# Nanobody variants against a Eubacteriales DUF protein

The target was a domain of unknown function (DUF) protein from Eubacteriales, annotated from an E. rectale gene description.

Target sequence: MGTENLKRHIYDTVKEWQMKIGSLDESIGLYYPAESLKSLLGLEQSATRRQLDGALEKFCREVYPQLGETAFSCQGERYCIEIPEKGCAYIAEEIPEPEFLKNFLSAISDGEHSLERVRRCFSDFADKYGESYREEDREAEGMGCVFCFENDDFEPYVYCVESDEFGLTYHRFTREDYEELSR

Starting nanobody, numbered sequentially along the chain: EVQLVESGGGVVQPGGSLRLSCAASGFSFRGYRMYWYRQAAGIERELIASIDFRGITNYVDSVKGRFTISRDNSENTMYLQMNSLRAEDTGLYYCTAKAVSNLFPGEPFYTYWGQGTLVTVSS

Co-folded model of the target and the binder:
Amino acid sequence: MGTENLKRHIYDTVKEWQMKIGSLDESIGLYYPAESLKSLLGLEQSATRRQLDGALEKFCREVYPQLGETAFSCQGERYCIEIPEKGCAYIAEEIPEPEFLKNFLSAISDGEHSLERVRRCFSDFADKYGESYREEDREAEGMGCVFCFENDDFEPYVYCVESDEFGLTYHRFTREDYEELSR
Amino acid sequence: EVQLVESGGGVVQPGGSLRLSCAASGFSFRGYRMYWYRQAAGIERELIASIDFRGITNYVDSVKGRFTISRDNSENTMYLQMNSLRAEDTGLYYCTAKAVSNLFPGEPFYTYWGQGTLVTVSS
Repeated sequence: MGTENLKRHIYDTVKEWQMKIGSLDESIGLYYPAESLKSLLGLEQSATRRQLDGALEKFCREVYPQLGETAFSCQGERYCIEIPEKGCAYIAEEIPEPEFLKNFLSAISDGEHSLERVRRCFSDFADKYGESYREEDREAEGMGCVFCFENDDFEPYVYCVESDEFGLTYHRFTREDYEELSR
Repeated sequence: EVQLVESGGGVVQPGGSLRLSCAASGFSFRGYRMYWYRQAAGIERELIASIDFRGITNYVDSVKGRFTISRDNSENTMYLQMNSLRAEDTGLYYCTAKAVSNLFPGEPFYTYWGQGTLVTVSS
């Protein structure tokens, strides 16, 4: 049973929120489609709901030493995994802020409408580490402008960036989640 | 399932005040930018205000100084305080967020809308 991928995703997601909002002294609910959880837990997409629930129960037991009493529930078509205050505190104390995400969040800050700062953020970071990135306009598909580094091991997330009258917004996905959303 | 439920609309005279609420569930509310839109009869929905995860607010010119958006992350609720209401503020008011679709029908982001709450400003 592969629990490491889901654990890493939870750490990354909570750390992202800690960097965005600055405070996690209370529990937080993380929402996942069932398909994403099956992938992160190493289950076939044909796995039943009971098989997924069983894997999640095992996951919650395995992460208890670091995250405390996690719990899950199914609300409509989405699962919620509740990370208690102890788990959020552990992540805040023990998991470092990712360098790229810090630069990226600065690039999309306050009132920015142009992708120029986002492009510079990707290009500067790629140049610093000898990597490359790609940019794809997927606005017609409702995904905004899509950015990612070519090397998954360097930075595994795909960043979908949209603009509106009040500035830029983004969502980031694992490559697997992005591919599923794009099908 | 993502749900957004607006409330607090009603009938009010010009110059009056109303406070709208938007109760949210099914997504991690505090990490998202939230928006208010309004729609008068026969017109496209108009974005009027937003509040991001840091509490930074933005307004269109027609409501600046009269409307105040706020959020309470512990209650998963966003508010719109509307003061100095005018006849042209009449319309159906919607709160919205973009959230990842759990069905992925080719649109990875959805703008989720409630049924709206009606504000009528008339003498």

All structures and binding effects described here were computed rather than measured.

Mutant 1. Gly31Leu + Arg54Phe was predicted to impair binding, so the starting design remained the parent. The backbone of Gly31 in CDR1 had hydrogen-bonded to target Lys20, while Arg54 in CDR2 only grazed the target. The mutant could not be placed reliably, leaving no new contacts to interpret. Leucine may have crowded a site suited to glycine, but neither change was tested alone.

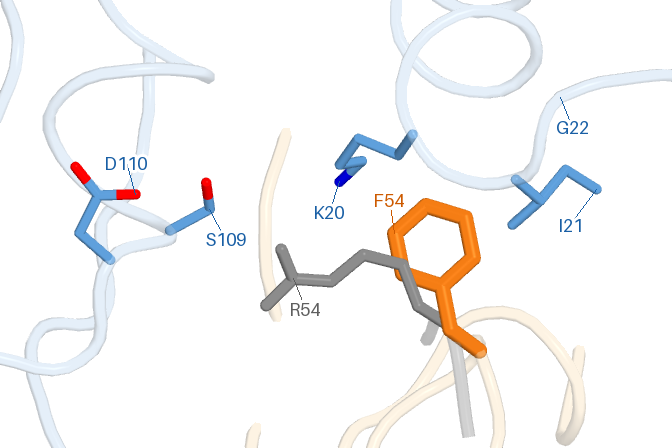
Arg54Phe, with the old side chain in gray, the new one in orange, and target residues including Lys20, Ser109 and Asp110 in blue. Throughout, dashed lines are the polar contacts of just the one model drawn; the text goes by what most predictions agree on, which may be fewer bonds.

Mutant 2. Phe53Tyr + Arg54Asn was predicted to improve binding and became the parent. In CDR2, tyrosine preserved the ring's packing against target Lys20 and Ile21 and added a hydrogen bond to that lysine. Asn54 made no lasting contact. Either the extra bond or the removal of a positive charge near target Lys20 could have helped.

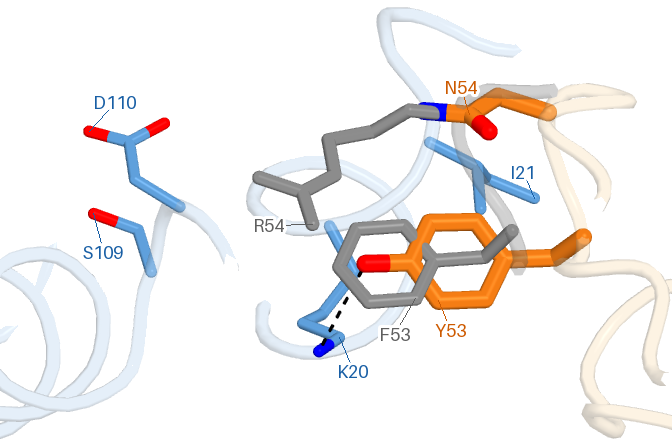
Phe53Tyr + Arg54Asn beside target Lys20, Ile21, Ser109 and Asp110.

Mutant 3. Ser28Arg + Leu103Asp was set aside, as it was predicted to impair binding. Ser28 in CDR1 had rested against target Trp17 and hydrogen-bonded to the backbone of target Gly29; the much longer arginine did neither. Asp103 in CDR3 formed a salt bridge with target Arg78, and the nanobody shifted. The new contacts apparently did not repay the loss of the CDR1 anchor.

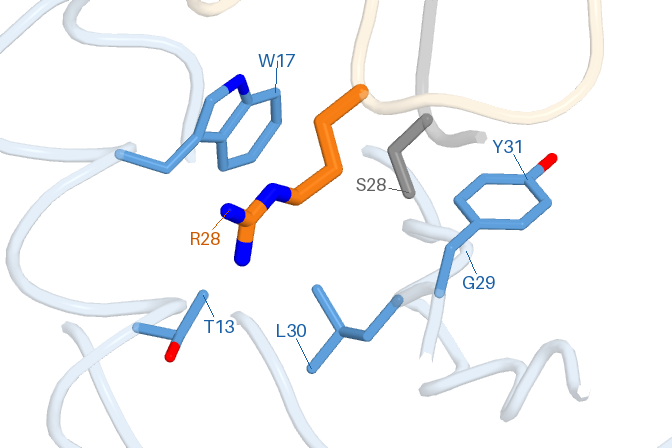
Ser28Arg with target Thr13, Trp17 and Gly29.

Mutant 4. Ser50Met + Pro105Ser left predicted binding about the same, and the parent stayed. Methionine in CDR2 lay against target Phe166, as serine had. In CDR3, proline's packing against target Asp177 gave way to glancing contacts with target Pro33 and Ser36.

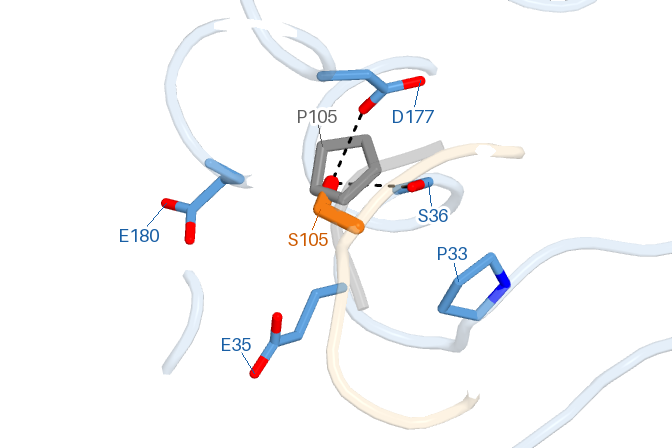
Pro105Ser near target Pro33, Ser36 and Asp177.

Mutant 5. Tyr59Val + Gly106Asn made little difference to predicted binding and was not kept. Either side chain at CDR2 position 59 only brushed target Phe166, and Asn106 in CDR3 scarcely reached target Glu180 and Leu181. Neighbouring CDR3 residues gained some packing, without evident benefit.

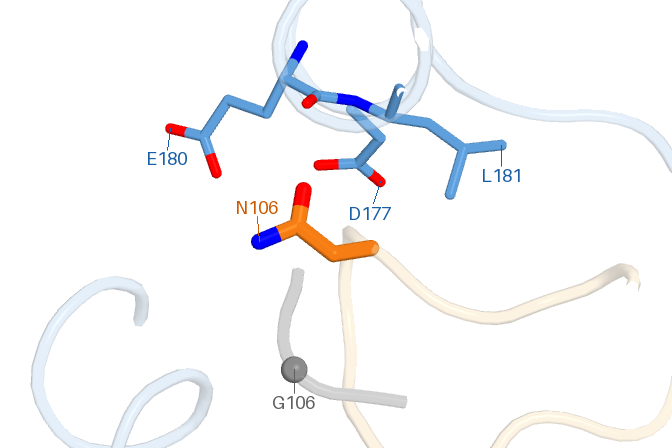
Gly106Asn near target Asp177, Glu180 and Leu181, with the parent overlaid on the mutant's pose.

Mutant 6. Ser50Tyr + Tyr53Ile was predicted to impair binding severely and was dropped. In the parent, these CDR2 residues had packed against the target, Ser50 at Phe166 and Tyr53 at Lys20 and Ile21. No dependable model of the mutant complex emerged. A rigid ring may have been too bulky where flexible methionine was tolerated, or isoleucine may have been a poor substitute for a flat aromatic face.

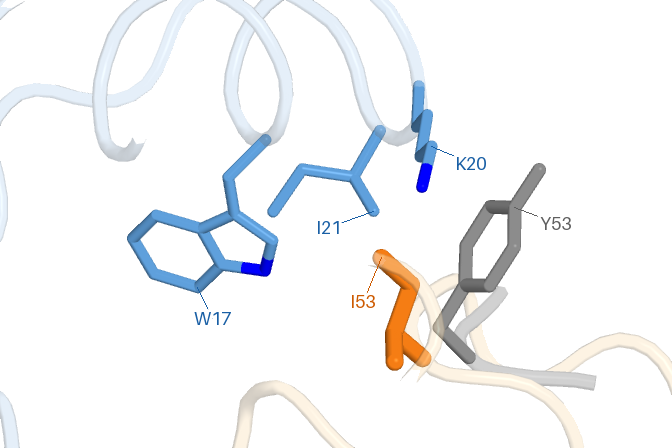
Tyr53Ile with target Trp17, Lys20 and Ile21.

Mutant 7. Val100Thr + Phe104Pro, both in CDR3, improved predicted binding and was carried forward. Valine had made only faint contacts, whereas threonine, similar in shape but bearing a hydroxyl, hydrogen-bonded to target Lys20 through both side chain and backbone. Pro104 settled against target His9 and Tyr32, where phenylalanine had lacked a stable partner. The nanobody's Ser101 also gained a backbone-to-backbone hydrogen bond with target Arg172, suggesting that the pair seated the loop more closely.

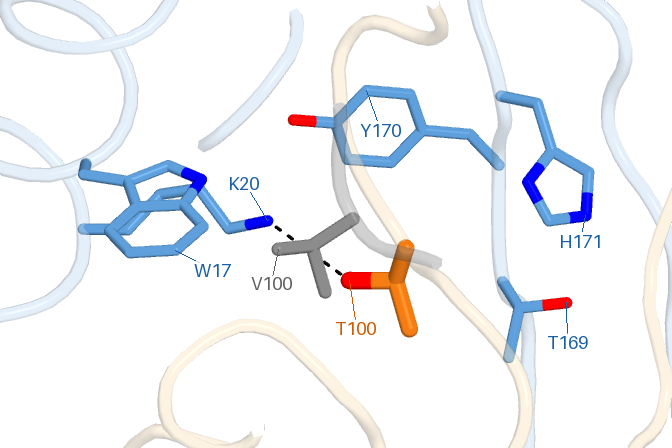
Val100Thr among target Trp17, Lys20, Thr169 and Tyr170.

Mutant 8. With Gly106Trp + Glu107Trp, predicted binding was impaired, and the parent was retained. Trp106 found packing against target Asp177, but replacing Glu107 removed a salt bridge to target Arg78 and contact with target Pro33. Further back in CDR3, Ser101 lost its backbone bond to target Arg172. Added bulk seemed a poor trade for these polar links.

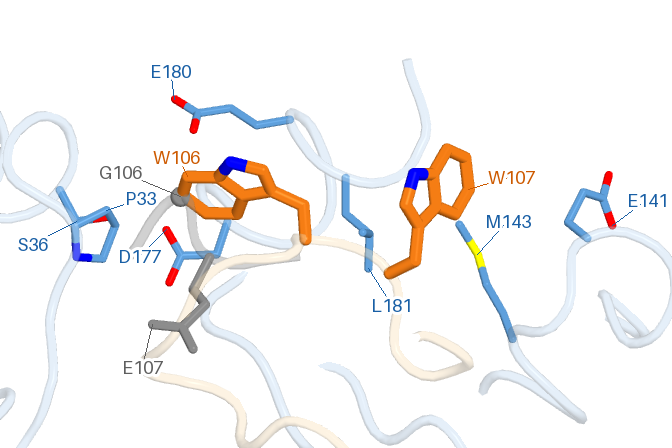
Gly106Trp + Glu107Trp near target Pro33, Asp177 and Leu181, with the parent overlaid on the mutant's pose.

Mutant 9. Tyr53Phe + Tyr112Phe was predicted to leave binding essentially unchanged, so both tyrosines stayed. Either ring at position 53 covered target Lys20 and Ile21, and the parent no longer showed the hydrogen bond seen in mutant 2. CDR3 position 112 lost only a marginal contact with target Arg78. Both hydroxyls appeared dispensable.

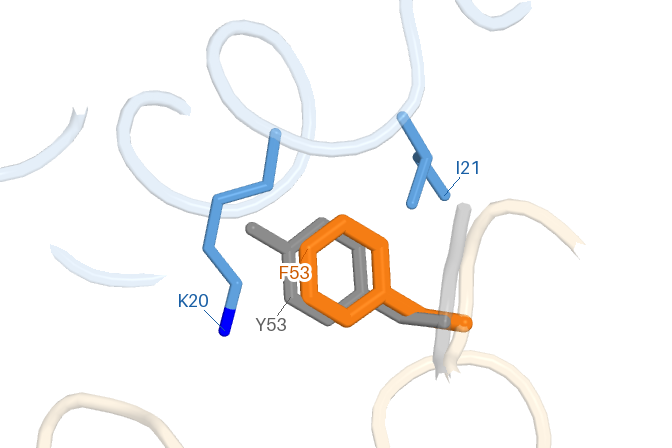
Tyr53Phe beside target Lys20 and Ile21.

Mutant 10. The single change Asn102Leu was predicted to improve binding, giving a new parent. This CDR3 residue gave up hydrogen bonds to target Thr13 and Tyr157, kept its packing against target His9, Tyr157 and Arg172, and reached target Asp12. The backbone of nanobody Gly106 also bonded to target Asp177. Burying an amide means stripping away its water, so a nonpolar side chain may have filled this site at lower cost.

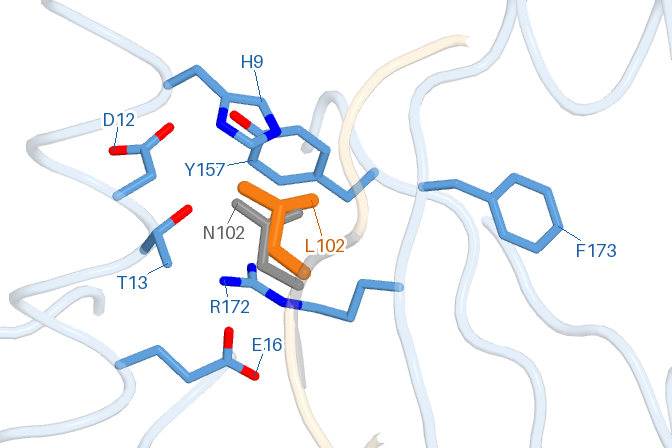
Asn102Leu among target His9, Asp12, Thr13, Tyr157 and Arg172.

Mutant 11. Ile56Asn + Pro104Phe impaired predicted binding and went no further. Ile56 in CDR2 had only skimmed target Asp110, and asparagine made no consistent contact. Phe104 packed against target His9, Tyr32 and Ser36, but its CDR3 neighbours lost ground: Leu103 its backbone bond to target His9, and Pro105 its contact with target Leu40. As in mutant 7, proline may have helped shape the loop, though it was never varied alone.

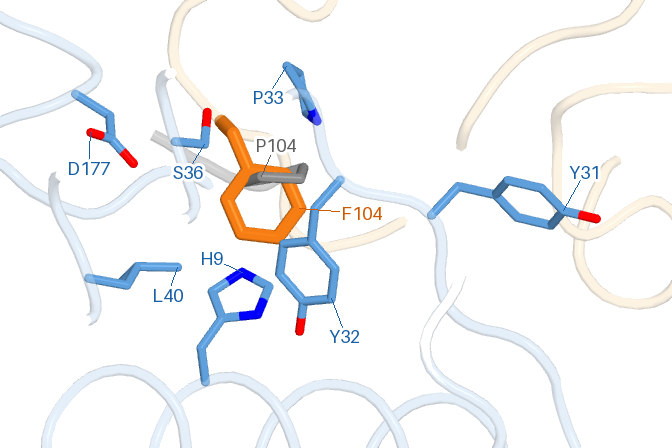
Pro104Phe with target His9, Tyr32, Pro33 and Ser36.

Mutant 12. Thr100Val + Leu102Gln was predicted to impair binding, leaving the parent in place. Valine kept the backbone bonds to target Lys20 and Tyr170 but lacked the hydroxyl that had bonded to the lysine. Glutamine hydrogen-bonded to target His9, Thr13, Tyr157 and Arg172. Either change could have been responsible, but the result echoed mutant 10: more hydrogen bonds at position 102 did not ensure a better design.

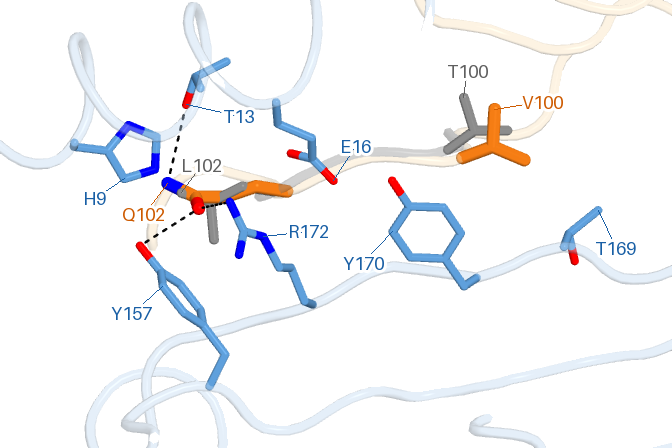
Thr100Val + Leu102Gln among target His9, Thr13, Tyr157, Tyr170 and Arg172.

Mutant 13. Ser28Thr + Asn54Leu became the parent, being predicted to improve binding. Threonine preserved serine's contacts with target Trp17 and Gly29 and, larger by a methyl group, also reached target Ile28. Leu54 met target Ile21, where asparagine had held no contact. Both changes plausibly added nonpolar packing without disturbing what was already there.

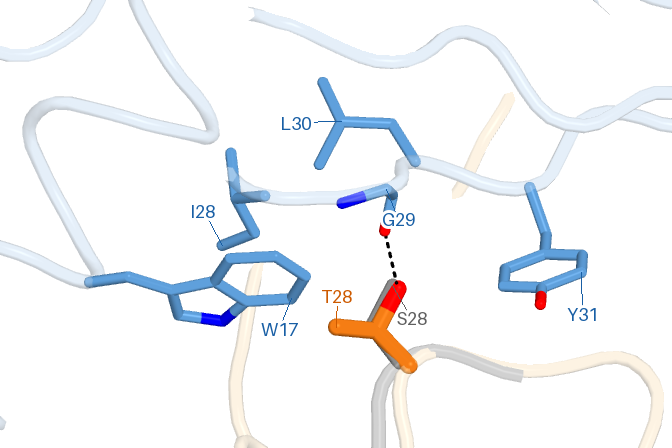
Ser28Thr beside target Trp17, Ile28 and Gly29.

Mutant 14. Ser101Arg alone was predicted to impair binding greatly and was discarded. Serine had nestled against target Trp17, hydrogen-bonded to it, and paired its backbone with that of target Arg172. Arginine held no stable contact, the nanobody moved, and its Thr100 lost the bonds to target Lys20. This spot in CDR3 probably had no room for a long, charged side chain.

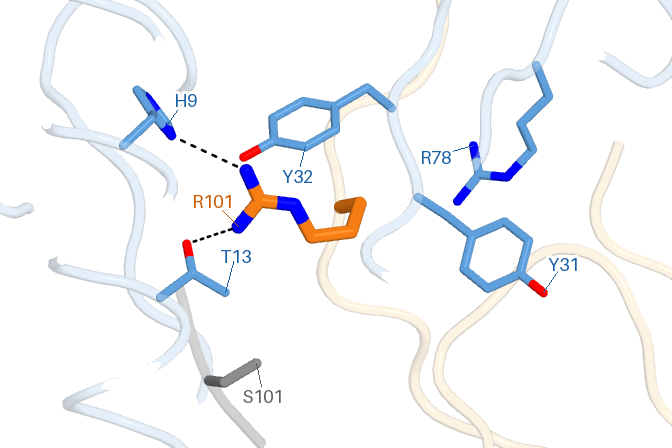
Ser101Arg near target His9, Thr13, Tyr31 and Tyr32, with the parent overlaid on the mutant's pose.

Mutant 15. Tyr53Phe + Leu103Gly sharply impaired predicted binding, and the parent stood. Phe53 packed as tyrosine had. Gly103 kept a backbone bond to target His9 but lost leucine's packing against target His171 and Phe173, and both it and nanobody Ser101 lost their backbone pairing with target Arg172. Since Tyr53Phe was tolerated in mutant 9, glycine was the likelier cause, perhaps by both emptying the site and loosening CDR3.

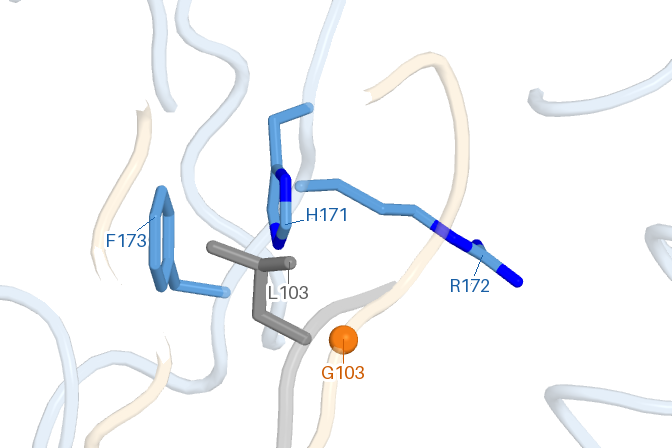
Leu103Gly with target His171, Arg172 and Phe173.

The best design overall was mutant 13, predicted to bind far better than the start, with a confidently modelled interface. It differed from the start by Ser28Thr + Phe53Tyr + Arg54Leu + Val100Thr + Asn102Leu + Phe104Pro.

Final sequence: EVQLVESGGGVVQPGGSLRLSCAASGFTFRGYRMYWYRQAAGIERELIASIDYLGITNYVDSVKGRFTISRDNSENTMYLQMNSLRAEDTGLYYCTAKATSLLPPGEPFYTYWGQGTLVTVSS

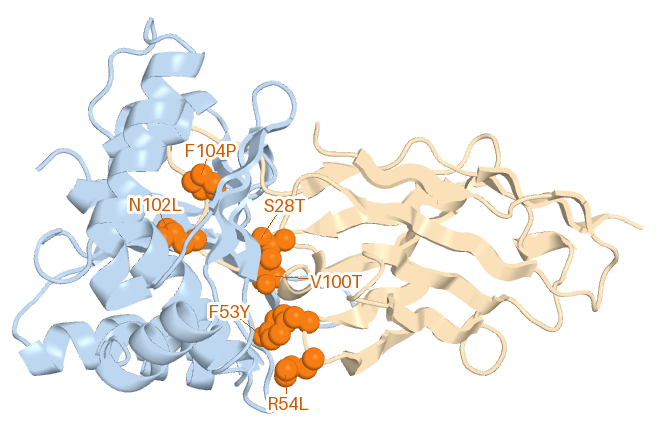
The whole final complex, with the target in pale blue, the nanobody in pale orange and the side chains that differ from the start as orange spheres.

The predictions favored, above all, a CDR3 whose backbone paired with the target strand at Arg172. That loop did best with threonine at 100 for target Lys20, a small serine at 101 against target Trp17, nonpolar leucines at 102 and 103, and proline at 104. Its Lys98 and Glu107 supplied opposite charges for target Glu162 and Arg78.

Elsewhere, the favored nanobody had a small hydroxyl-bearing residue at 28, an aromatic ring at 53 and leucine at 54, the last two sharing target Ile21. Its Leu47, Ser50, Asn58 and Val60 gathered around target Phe166.

The predictions argued most clearly against arginine at 101, glycine at 103 and a polar amide in place of leucine at 102. Large side chains at 28 and 31, tyrosine at 50, isoleucine at 53 and tryptophans at 106 and 107 also looked unfavorable, though each was seen only alongside another change.